The target is a bacterial corrinoid adenosyltransferase: MIKGLIQVYTGGGKGKTTAALGLALRAVGRNMKVLIVQFMKKWDYGELHSVKLIPNITLETFGTKEFVYKGKAKKIDYEEAKNAFSFGIEGMQSGDYDIVIFDELNMALYYELLDLKEVVEKLKRKPDNVEVVITGRRAPEEIIEIADLVTEMKEIKHPYQKGIEARRGIEY

The starting binder is a nanobody: QLQLVESGGGLVQAGGSLRLSCTASGSTDYMGWFRQGPGKEREFVAVINKDGGFTYYVDSVKGRFTISRDNAKNTLYLQMNSLKSEDTAVYYCAAIDELGSFIEYWGKGTRVTVSS

The site consists mostly of loops. The target offers aromatic and nonpolar surfaces at M40, W43, Y45, F67, V68 and Y69, with M107, Y111 and Y160 supplied by helices, and charges at E104, R137 and E155. Both chains are numbered sequentially, with no antibody numbering scheme. Every structure and binding effect described here is computed, not measured.

The first trial makes the binder replacements S27R and G100P. S27 lies against target Y160 and hydrogen-bonds to it, while the G100 backbone bonds to target W43. The pair is predicted to be harmful. No reliable binding pose emerges, and the fault could lie with either replacement.

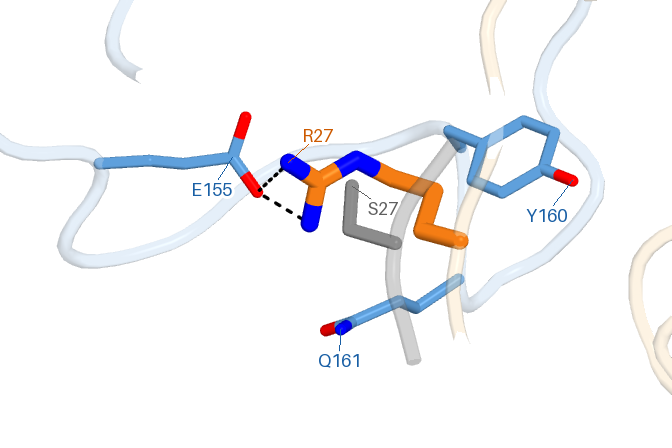
S27R is shown near target E155, Y160 and Q161, with the old side chain gray, the new one orange and target residues blue. Throughout, dashed lines are the polar contacts of just the one model drawn; the description keeps to bonds found in a majority of the models.

The next trial combines S27M, again beside target Y160, with L99F. L99 rests against target K41 and E104, and its backbone bonds to target Y45. This variant is less likely to bind, by the model. Its placement is uncertain, so no contacts explain the result.

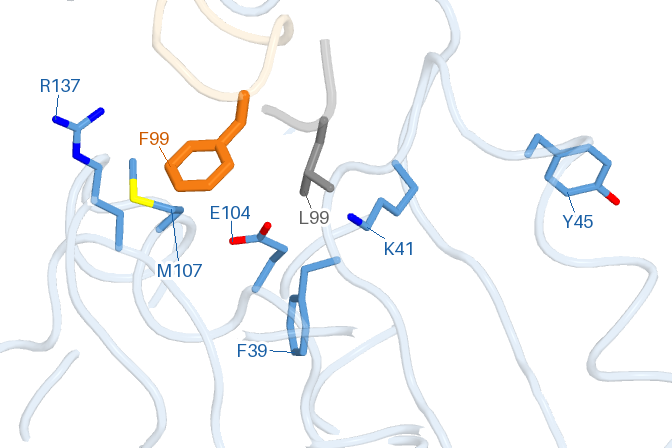
L99F is shown with target K41, Y45, E104 and M107.

G100F, on its own, puts an aromatic ring on the residue whose backbone bonds to target W43. It is predicted to diminish binding. The model settles on no pose, perhaps because this position needs glycine's small size or backbone freedom.

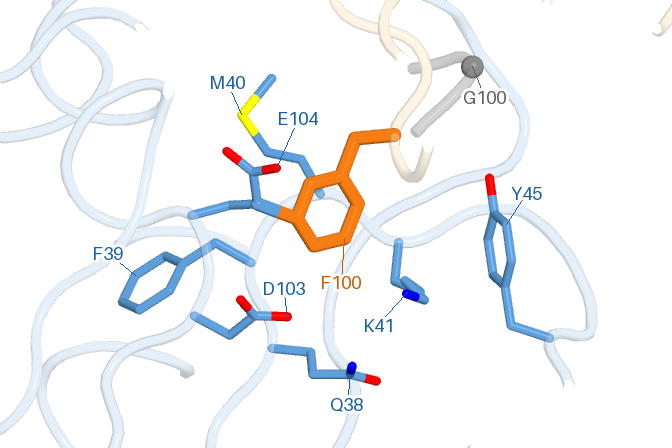
G100F is shown among target M40, K41, Y45 and E104.

N49R replaces a residue that only grazes target Y172. It is predicted to be harmless, but brings no gain and is not kept. The arginine brushes target Y45, A166, E171 and Y172, probably too lightly to matter, while binder V47 loses contact with target F67.

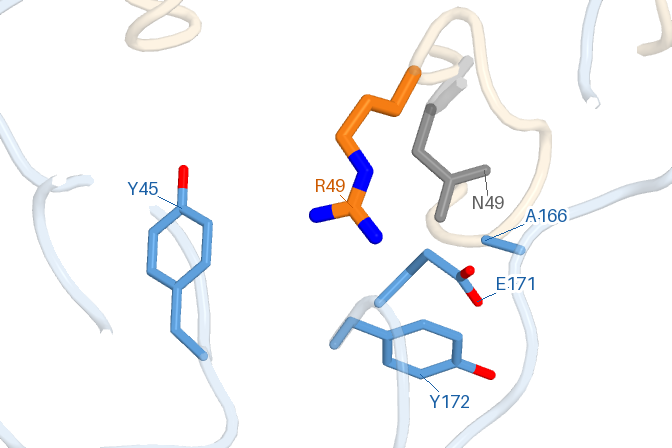
N49R is shown with target Y45, A166, E171 and Y172.

T28I and G100V change a residue at the fringe of target Y160 and the glycine bonded to target W43. Together they are predicted to destabilize the complex. No dependable pose results. Losing glycine may be cause enough, though T28I could contribute.

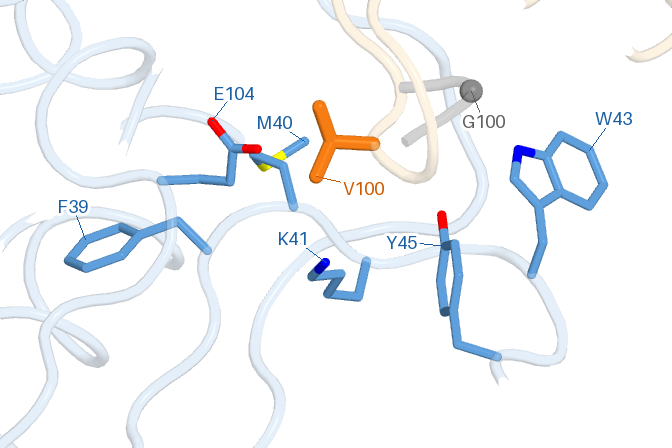
G100V, laid onto the earlier design's pose, is shown near target M40, W43 and Y45.

G100N alters the same glycine, this time alongside F102L. F102 lies against target M40, V68, M107 and Y111. The combination is predicted to be damaging, so the starting nanobody remains the best design so far. The new contacts are uncertain, and the two effects cannot be separated.

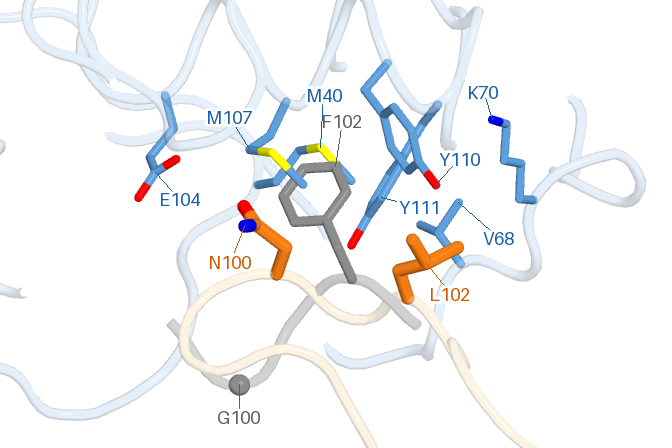
F102L and G100N are shown with target M40, V68, M107 and Y111.

S101Y and I103V change residues whose backbones both pair with that of target V68. S101 also touches target M40 and K42, and I103 meets target F67, Y69 and Y111. The pair is predicted to boost binding greatly, and both replacements are carried forward. Y101 lies against target M40, G63 and V68 and hydrogen-bonds to the T64 backbone. V103 keeps its contacts with target F67 and Y69 and extends the backbone pairing to K70. The ring may fill unused space while valine lets the chains align, but neither is tested alone.

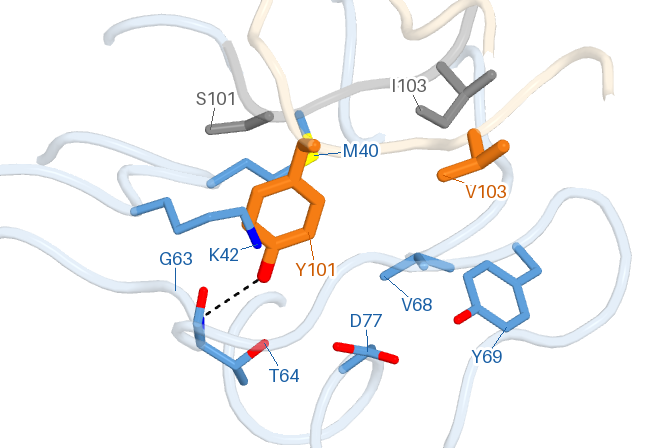
S101Y and I103V are shown with target M40, G63, T64, V68 and Y69.

Y30V and Y56I remove aromatic rings that lean on target W43. In the best design so far, Y30 also hydrogen-bonds to target Y45. The model finds this variant less likely to bind. I56 still meets target W43, but V30 scarcely reaches it and binder V47 loses it, suggesting that the tryptophan is less well covered.

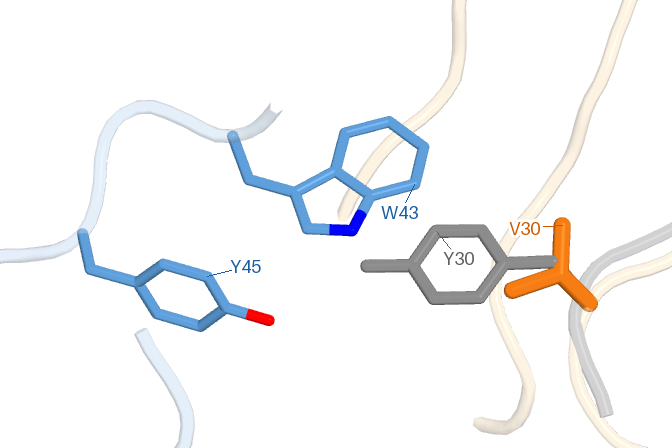
Y30V is shown beside target W43 and Y45.

Binder E104W replaces a glutamate that now hydrogen-bonds to target Y111. The change is predicted to be severely damaging. No credible pose is found; the bulky indole may fit poorly where a flexible polar group sits.

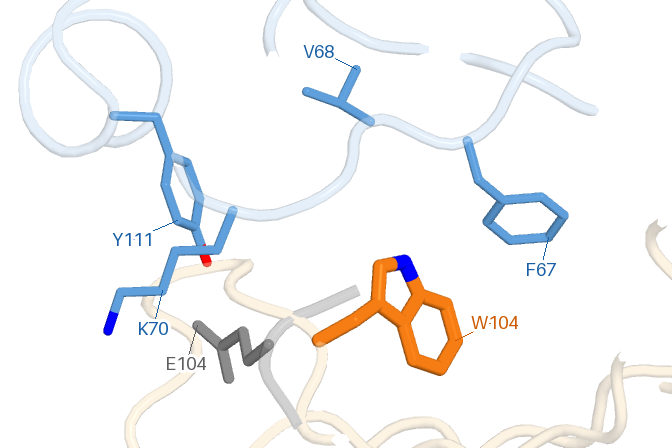
Binder E104W, laid onto the earlier design's pose, is shown with target V68, K70 and Y111.

The next trial pairs Y30W with E98Y. Y30 touches target W43 and bonds to Y45, while E98 forms a salt bridge with target R137. The result is predicted to be advantageous, and both replacements are kept. W30 spans target W43 and Y45. Y98 rests against target E104, M107 and R137, hydrogen-bonding to that glutamate and to the R137 backbone. Broader aromatic contact may help, as may removing a negative charge near target E104, though their shares are unknown.

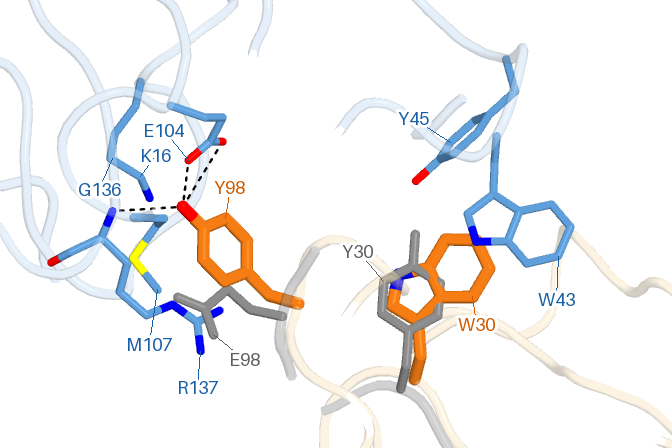
E98Y and Y30W are shown with target W43, Y45, E104, M107 and R137.

S27Y and V47M enlarge a serine that now only skims target Y160 and a valine touching target W43 and F67. They are predicted to diminish binding. Y27 lies against target Y160 and M47 keeps the valine's partners, yet binder D97, G100 and Y101 lose hydrogen bonds to the target. The added bulk may shift the loop that carries them.

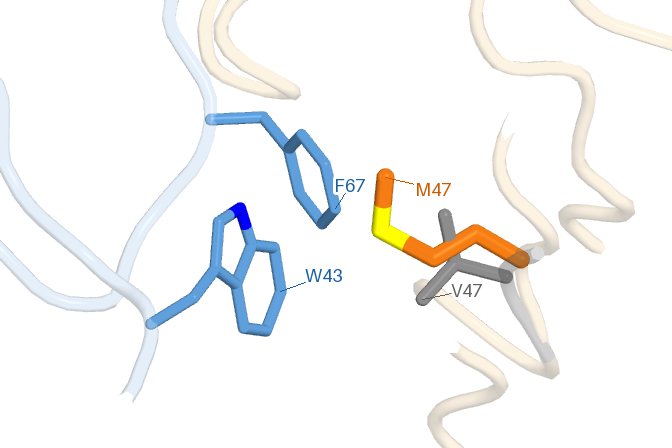
V47M is shown beside target W43 and F67.

G100I places a branched side chain on the glycine bonded to target W43. By the model, the variant is far less likely to bind. It finds no convincing pose, which strengthens the inference that this position lacks room or needs a backbone shape suited to glycine.

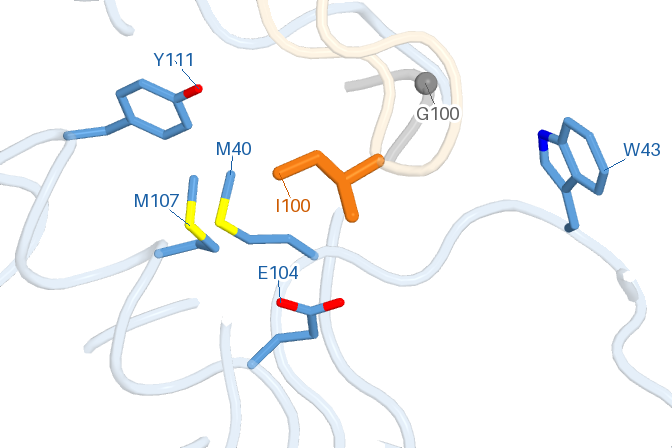
G100I is shown among target M40, W43, E104 and M107.

F102V shrinks a side chain now touching target M40, V68, Y111 and L113. It is predicted to be helpful and joins the best design so far. V102 keeps target V68 and Y111, gives up M40 and L113, and gains K70, which binder E104 now also touches. A compact nonpolar group may let the loop sit closer to that lysine.

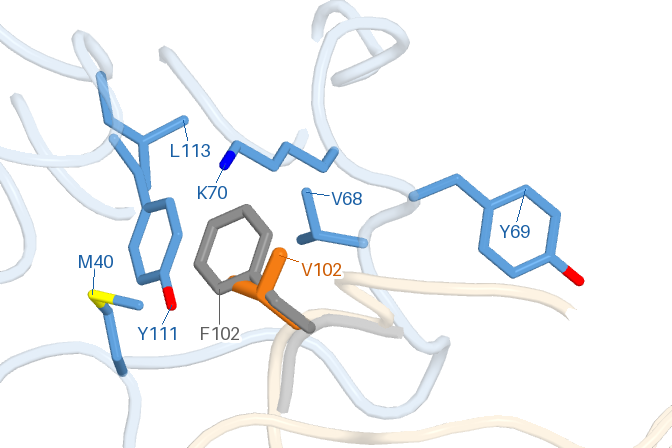
F102V is shown with target M40, V68, K70, Y111 and L113.

Binder V102N and E104Y change residues that both contact target K70 and Y111, with V102 also touching target V68. The pair is predicted to destabilize the complex severely. N102 bonds to the target G71 backbone and Y104 to target Y111, but both leave K70, and binder Y101 loses target G63 and T64. The new hydrogen bonds apparently fail to make up for the lost fit.

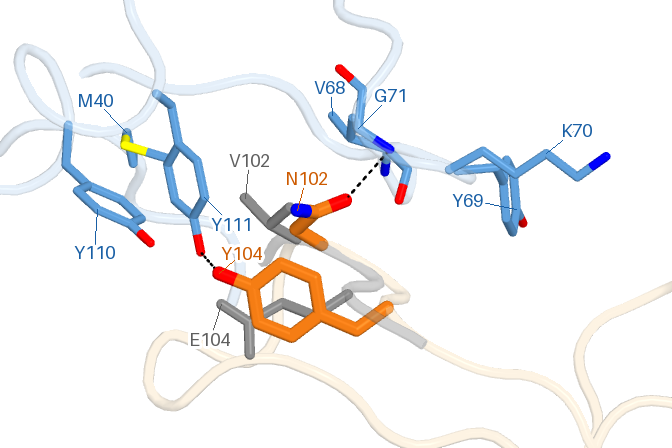
Binder V102N and E104Y are shown with target V68, K70, G71 and Y111.

V103Y replaces the valine that rests on target F67 and Y69 and pairs with the backbone of V68 and K70. It is predicted to be very harmful. Y103 makes only glancing contact with target K70 and R138, and its backbone pairing is gone. The ring is probably too large for this close approach.

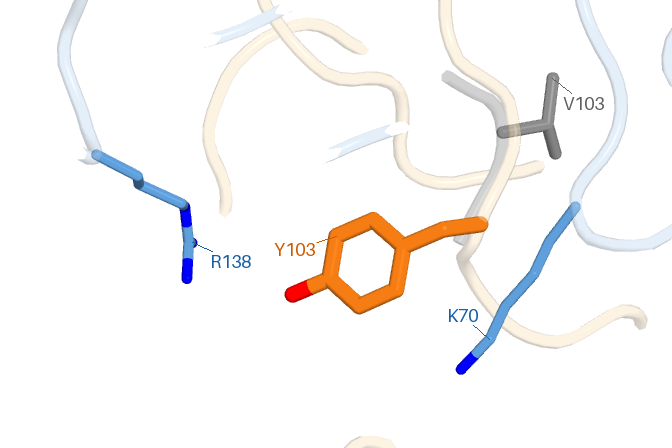
V103Y is shown near target K70 and R138, with the old binder laid onto the new pose.

The best design overall carries Y30W, E98Y, S101Y, F102V and I103V, and is predicted to be far more likely to bind than the start: QLQLVESGGGLVQAGGSLRLSCTASGSTDWMGWFRQGPGKEREFVAVINKDGGFTYYVDSVKGRFTISRDNAKNTLYLQMNSLKSEDTAVYYCAAIDYLGYVVEYWGKGTRVTVSS

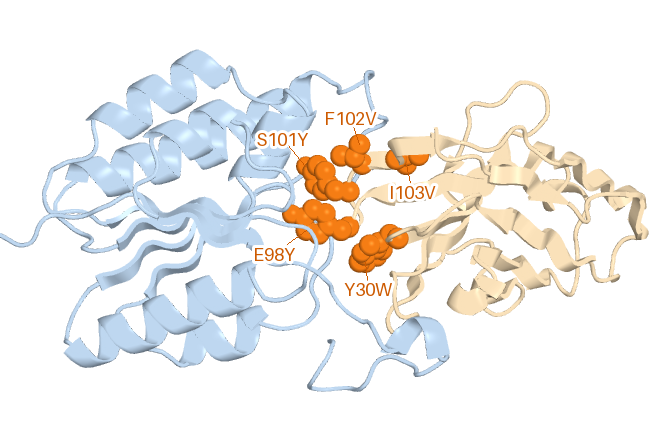
The final complex is shown with the target pale blue, the binder pale orange and the side chains that differ from the start as orange spheres.

Against this target, the predictions favor an interface built on binder residues 98 to 104, with backbone pairing to target V68 and K70. They favor tyrosines at 98 and 101, which combine ring contact with hydrogen bonding, and compact nonpolar residues at 102 and 103. They also favor aromatic cover for target W43, supplied by binder W30, F54 and Y56. Of the retained replacements, only F102V is tested alone.

Binder G100 and E104 are best preserved. The predictions argue against any side chain at 100, large rings at 103 or 104, shrinking 30 and 56 together, and enlarging 27 and 47 together.